The starting design was a nanobody (VHH) modelled against an HTH hxlR-type domain-containing protein from Halobacteriales, where it sat on a largely helical, acidic surface.

Target sequence: MHSAVDEVVCPKRSLEILDYLSEHDESNFSTIEDAVPTSSDVVTERLETLQEYGLVEREERSSRNVRYSLTQDGETFLTHLEEVDEFLQNSRGD

Starting nanobody sequence: EVQLVESGGGVVQPGGSLRLSCVASRIVPRPLRIAWYRQTPGNQRDWLATITLTGRTGYADSVKGRFTVSRDNAKNTVYLQMNSLRPEDTALYYCRDKVYDYWGQGTLVTVSS

Backbone model:
Amino acid sequence: MHSAVDEVVCPKRSLEILDYLSEHDESNFSTIEDAVPTSSDVVTERLETLQEYGLVEREERSSRNVRYSLTQDGETFLTHLEEVDEFLQNSRGD
Amino acid sequence: EVQLVESGGGVVQPGGSLRLSCVASRIVPRPLRIAWYRQTPGNQRDWLATITLTGRTGYADSVKGRFTVSRDNAKNTVYLQMNSLRPEDTALYYCRDKVYDYWGQGTLVTVSS
Repeated sequence: MHSAVDEVVCPKRSLEILDYLSEHDESNFSTIEDAVPTSSDVVTERLETLQEYGLVEREERSSRNVRYSLTQDGETFLTHLEEVDEFLQNSRGD
Repeated sequence: EVQLVESGGGVVQPGGSLRLSCVASRIVPRPLRIAWYRQTPGNQRDWLATITLTGRTGYADSVKGRFTVSRDNAKNTVYLQMNSLRPEDTALYYCRDKVYDYWGQGTLVTVSS
């Protein structure tokens, strides 16, 4: 199945990038790259996809100062995933 | 109007501890994704810590190891435990729900001898 959820959730490191941005206020590219062990090209591709879905915002404050953060939709999306995770964990423990 | 309420601020000596509370008021069923910030006059609000719905946490380097964020879902409350307080921690402290984009009014923390 090729769905929007699959495009966001299934790519490797995509959820780790979202989790990092959700746990921190805003980050530059190098900080994200240090936190999520993969190649720069992968981080770039993931951030572009997350921006296309409106989950991540890129703000260019200057040519040398680019910041990434979750949008409100991104915060909401991750909260939905956490609710699903709670549901699955409770089902397993029952 | 105000959906979050901070409390627990006060005056404390250097090296002391305080625990701040952030309570979701009225009809908000639970705090979802809560971040703590602080602000000194004439400066922007500084992010300190975040706790997610499932309890994952992140901290700014300036407070890592001294501050701990936690949540009690039965009480709809998020806490900020502040240890080893320093005079530079003096500020107005705010909580924010990042999903609803609600802020509290702030609680003042003063660290001085």

Residues are numbered sequentially along each chain, not by an antibody scheme. All structures and binding effects described here were computed, not measured.

In CDR1, Arg30 formed salt bridges with target Glu83 and Glu86, Leu32 rested on target Thr79, and Arg33 paired with target Glu75 and Glu82. In CDR2, Leu53 and Thr54 lay against target Glu82, while Arg56 paired with target Asp19 and Glu23. CDR3 met target Glu75 and Gln72 through Lys98 and Val99, and framework Tyr37 and Trp47 met the target's His24–Asp25 loop. Each variant was compared with the working design, the best so far, and all edits were to the nanobody.

The first variant combined Arg33Leu and Leu53Asn. Besides its salt bridges, Arg33 had hydrogen-bonded to target Ser22 and lain against Leu78, while Leu53 had held target Glu82 through packing and a backbone hydrogen bond. The pair was computed to be strongly unfavorable, and the nanobody could not be placed reliably. Removing a positive charge from between glutamates was a plausible cause, although Asn53 may have contributed.

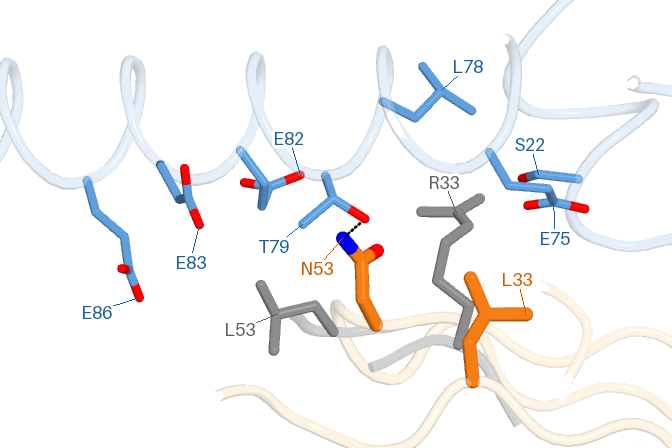
Arg33Leu and Leu53Asn near target Ser22, Glu75 and Glu82, with old side chains gray, new ones orange and target residues blue. Throughout, dashed lines are the polar contacts of just the one model drawn; a bond that most other predictions lack is treated as absent in the text.

Thr52Arg replaced a CDR2 residue that only grazed target Ser22, Glu23 and Glu82. This edit was computed to be unfavorable. The binding position became uncertain, so no contacts could explain why an arginine fared poorly among acidic neighbors.

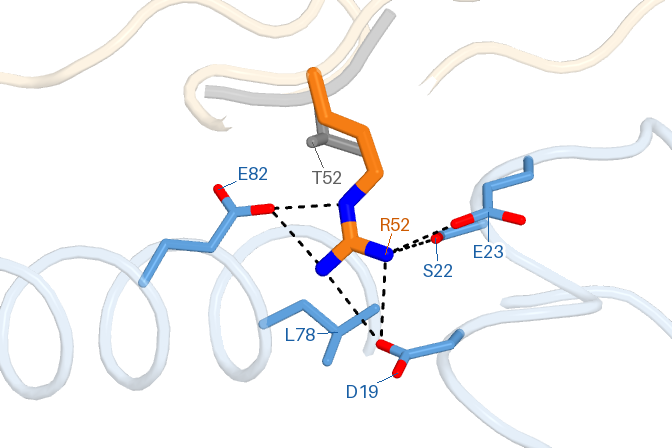
Thr52Arg with target Asp19, Ser22, Glu23 and Glu82.

Thr52Arg was next joined by Thr54Leu and Asp101Asn. Thr54 had rested against target Glu82 and Glu86, and Asp101 in CDR3 had lightly touched target Gln72. The combination was computed to be strongly unfavorable. With no dependable model of the complex, the loss could not be assigned to one edit.

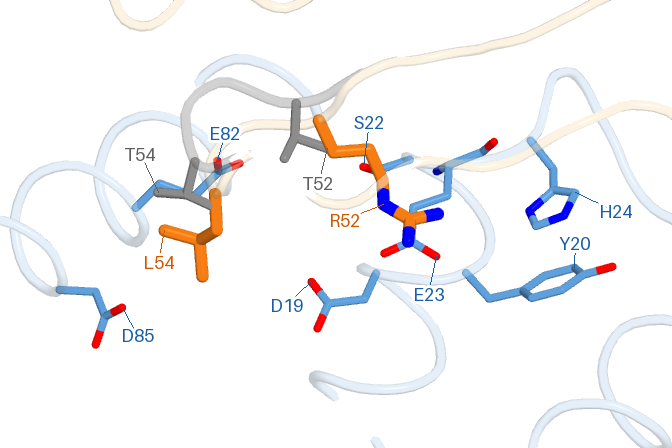
Thr54Leu and Thr52Arg, laid onto the working design's pose, near target Glu23, Glu82 and Asp85.

Another variant paired Thr52Arg with Val99His. Val99 had lain against target Glu75 and made a backbone hydrogen bond to Gln72. The computed effect was about neutral, and the working design stayed. Arg52 formed salt bridges with target Asp19, Glu23 and Glu82, while His99 kept the backbone bond, leaned on target Thr76 and Thr79, and hydrogen-bonded to Thr79. However, Leu53 released target Glu82 and Arg30 released Glu83, which may have offset these gains.

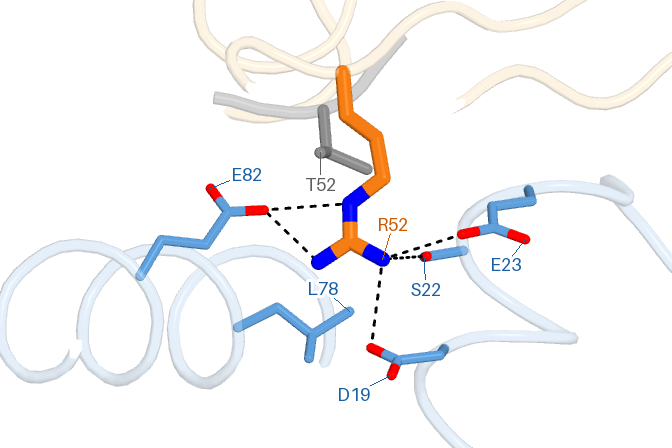
Thr52Arg in the Val99His variant, with target Asp19, Glu23 and Glu82.

Thr52Arg was also combined with Asp101Asn, changing two residues that had only skimmed the target. Predicted binding was essentially unchanged, and neither edit was kept. Asn101 remained marginal at target Gln72. Arg52 made the same salt bridges, and the same Leu53 and Arg30 contacts disappeared, suggesting that it traded existing interactions for its own.

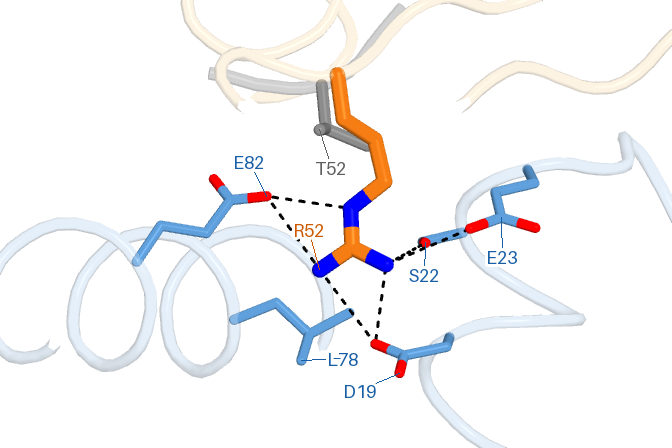
Thr52Arg in the Asp101Asn variant, with target Asp19, Ser22, Glu23 and Glu82.

Thr52Arg and Thr54Leu were then tested as a pair, replacing both CDR2 threonines beside target Glu82. This variant was computed to be strongly unfavorable and had no well-defined binding position. Because it fared worse than Thr52Arg alone, Leu54 appeared costly in this setting, perhaps because two enlarged side chains crowded the loop.

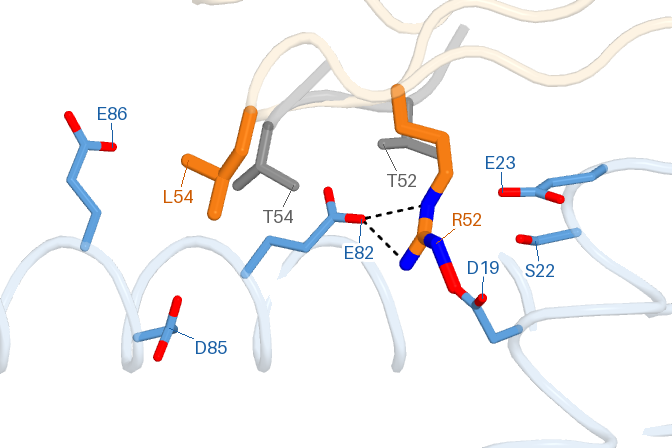
Thr52Arg and Thr54Leu with target Glu23, Glu82, Asp85 and Glu86.

Arg30Leu, Arg33Leu and Val99Leu replaced the CDR1 arginines that paired with target Glu75, Glu82, Glu83 and Glu86, along with the valine beside Glu75. Together they were computed to be highly unfavorable, and the model did not settle on an interface. Leucine cannot form salt bridges, so lost charge pairing was the likeliest explanation, though no edit was isolated.

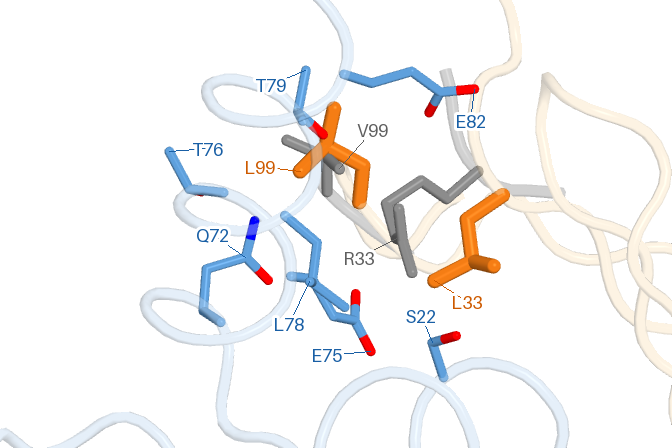
Arg33Leu and Val99Leu with target Gln72, Glu75, Thr79 and Glu82.

Leu32Phe, Val99His and Asp101Asn altered the residues touching target Thr79, Glu75 and Gln72. This set was computed to be favorable and became the working design. Phe32 lay on target Thr79, His99 contacted Thr76 and hydrogen-bonded to Thr79, and Asn101 stayed peripheral. Arg33 gained a hydrogen bond to the backbone of target Glu75 and Lys98 a backbone bond to Gln72, while Thr54 eased away from Glu82. Better coverage of the target threonines and removal of a negative charge could both have helped, but their shares were unresolved.

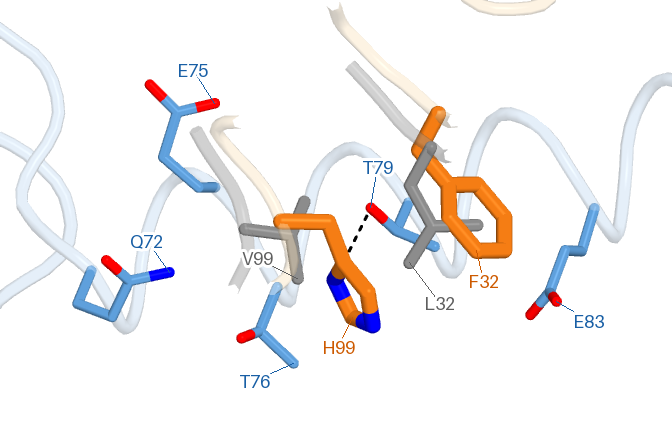
Val99His and Leu32Phe with target Gln72, Thr76, Thr79 and Glu83.

On this background came Arg30Asn, Phe32Tyr and Gly58Arg. Arg30 had paired with target Glu83 and Glu86, Phe32 had covered Thr79, and Gly58 in CDR2 had brushed Glu23 and His24. The result was computed to be strongly unfavorable, with the nanobody's placement uncertain. Lost salt bridges, an added hydroxyl or bulk in place of glycine could each have been responsible.

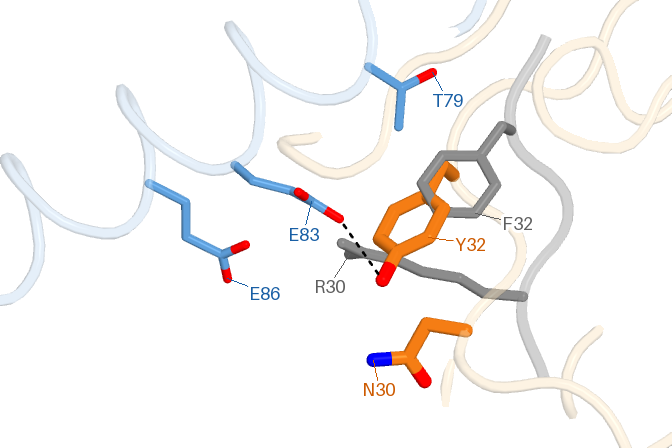
Phe32Tyr and Arg30Asn with target Thr79, Glu83 and Glu86.

Thr52Arg was revisited alone in the updated working design, where the threonine still made only glancing contacts. It was computed to make little difference and was not kept. Arg52 again reached target Asp19, Glu23 and Glu82, but Leu53 lost Glu82 and Arg33 lost Leu78, consistent with another exchange of contacts.

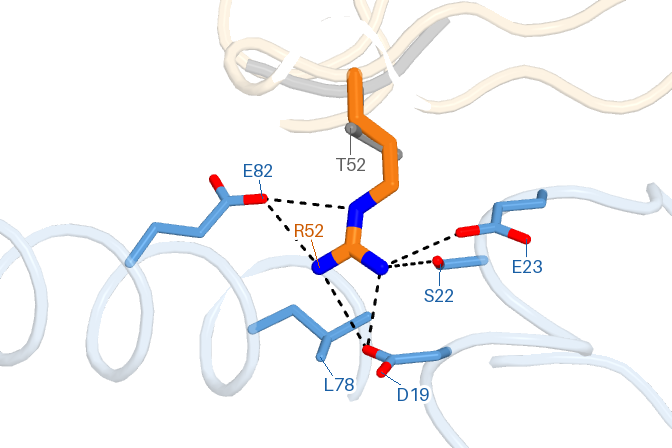
Thr52Arg with target Asp19, Glu23, Leu78 and Glu82.

Thr54Leu was then made alone, at a threonine that now scarcely reached target Glu82. The edit was computed to be favorable and was carried forward. Leu54 settled against target Asp85 and Glu86, probably using their nonpolar carbons, although Arg56 lost a hydrogen bond to target Ser22. The earlier Leu54 variants had contained Arg52 and lacked Phe32 and His99, so the benefit apparently depended on context.

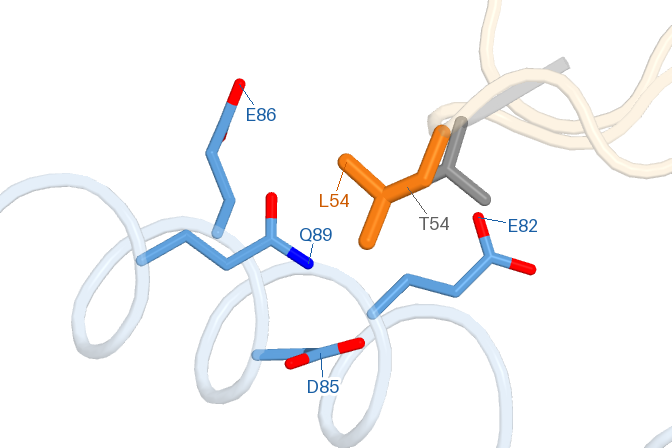
Thr54Leu with target Glu82, Asp85, Glu86 and Gln89.

Leu53Arg replaced the neighboring residue, which lay against target Glu82 and bonded to it through the backbone. It was computed to be strongly unfavorable. Arg53 gained a salt bridge with target Glu86 but gave up Glu82, while Leu54 lost Asp85 and Glu86 and Arg33 lost Leu78. The new charge pair seemingly could not repay the disrupted packing.

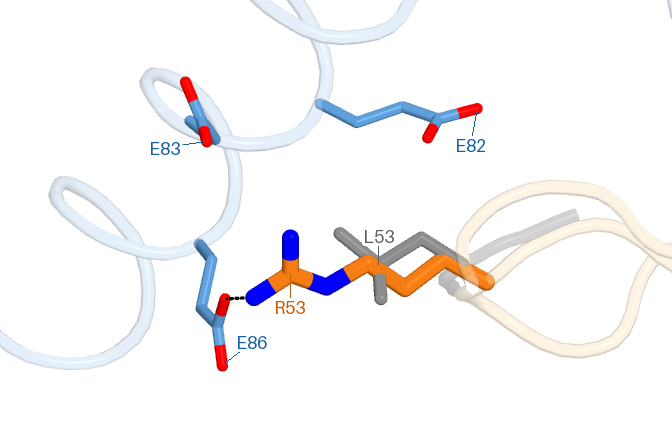
Leu53Arg with target Glu82, Glu83 and Glu86.

Pro31Leu and Ile34Val changed CDR1 residues that had no persistent contact with the target. The pair was computed to be favorable and entered the working design. Neither new residue engaged the target steadily, and Tyr37 lost its hydrogen bond to target Asp25. The contacts did not explain the gain, though an effect on the loop carrying Phe32 and Arg33 was possible.

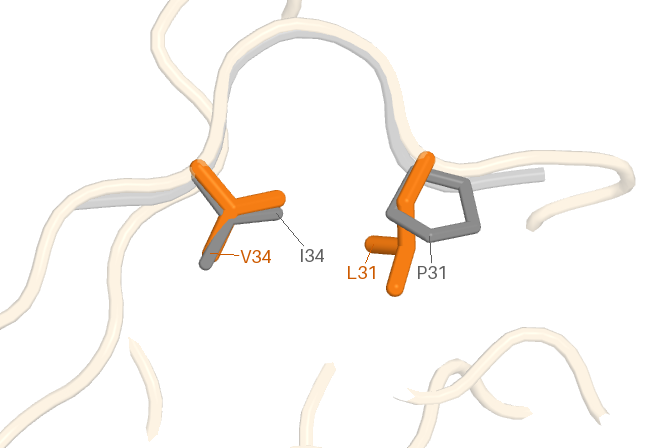
Pro31Leu and Ile34Val, with no target residue close enough to be drawn.

Arg30Lys, Arg33Lys and Thr50Arg were introduced together. Arg30 had paired with target Glu86, Arg33 had bridged Glu75 and Glu82 while hydrogen-bonding to Thr79, and Thr50 in CDR2 had rested on Glu23. The computed effect was strongly unfavorable, and no reliable complex emerged. Lysine keeps the charge but lacks arginine's broad hydrogen-bonding group, which may have mattered, as may crowding by Arg50.

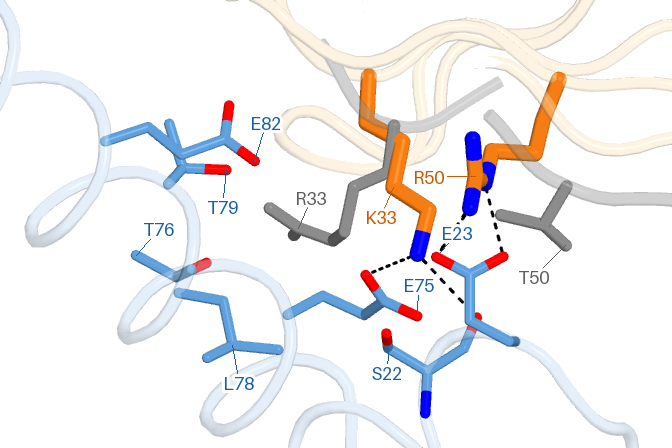
Arg33Lys and Thr50Arg with target Glu23, Glu75, Thr79 and Glu82.

A further variant carried Phe32Leu, Arg56Lys and Asn101Tyr. Phe32 had covered target Thr79 and Glu83, Arg56 had paired with Glu23, and Asn101 had grazed Gln72. These edits were computed to be markedly unfavorable. Leu32 hardly reached target Thr79, Lys56 shifted its salt bridge to Asp19, and Tyr101 made no lasting contact. Arg33 also packed less closely against target Ser22 and Glu82, so a looser CDR1 may have contributed.

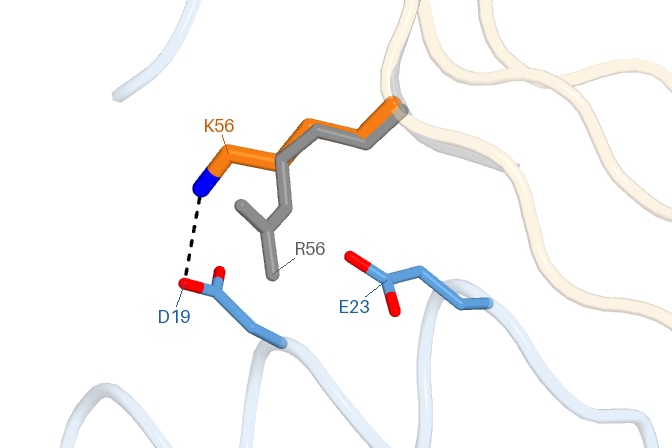
Arg56Lys with target Asp19 and Glu23.

Gly58Ser added a small side chain where the glycine had skimmed target Glu23 and His24. Even this modest edit was computed to be strongly unfavorable. Ser58 leaned on target Glu23 and hydrogen-bonded to its backbone, and Tyr37 regained target Asp25, but Arg56 lost its packing against Glu23 and Arg33 against Ser22. The position may require glycine's small size or backbone freedom.

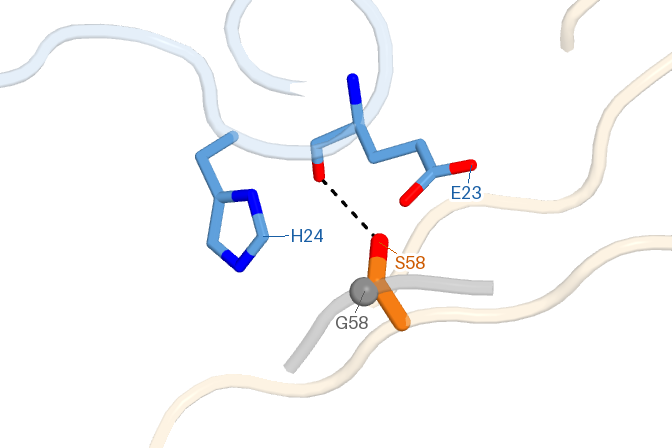
Gly58Ser with target Glu23 and His24.

The best design overall therefore carried Pro31Leu, Leu32Phe, Ile34Val, Thr54Leu, Val99His and Asp101Asn. Its predicted binding was far more favorable than that of the starting design, with moderate confidence in the modelled interface.

Final nanobody sequence: EVQLVESGGGVVQPGGSLRLSCVASRIVPRLFRVAWYRQTPGNQRDWLATITLLGRTGYADSVKGRFTVSRDNAKNTVYLQMNSLRPEDTALYYCRDKHYNYWGQGTLVTVSS

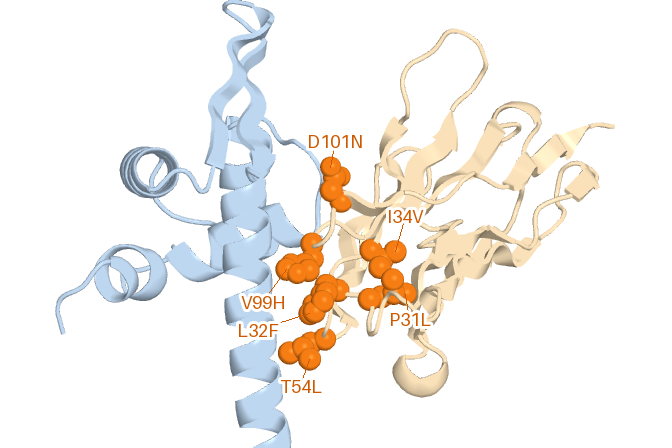
The final complex, with the target pale blue, the nanobody pale orange and side chains differing from the start as orange spheres.

The predictions favored a binder that met this acidic surface with well-placed positive charges: Arg33 between target Glu75 and Glu82, Arg30 at Glu86, Arg56 at Glu23 and Lys98 at Glu75. Every variant replacing one of these arginines fared much worse, even with lysine, although each also contained other edits. Around them, the models favored nonpolar Leu53 and Leu54 against target Glu82, Asp85 and Glu86, and the rings of Phe32 and His99 over target Thr79, with His99 also providing a hydrogen bond. Trp47 covered the target's His24–Asp25 loop. Leu31, Val34 and Asn101 belonged to favorable combinations but had no clear interface role.

The predictions did not favor adding positive charge indiscriminately. Arginine was neutral at best at position 52 and strongly unfavorable at 53, and position 58 was best left as glycine. The edits to avoid were those that bought a new salt bridge or hydrogen bond at the expense of the close packing already in place.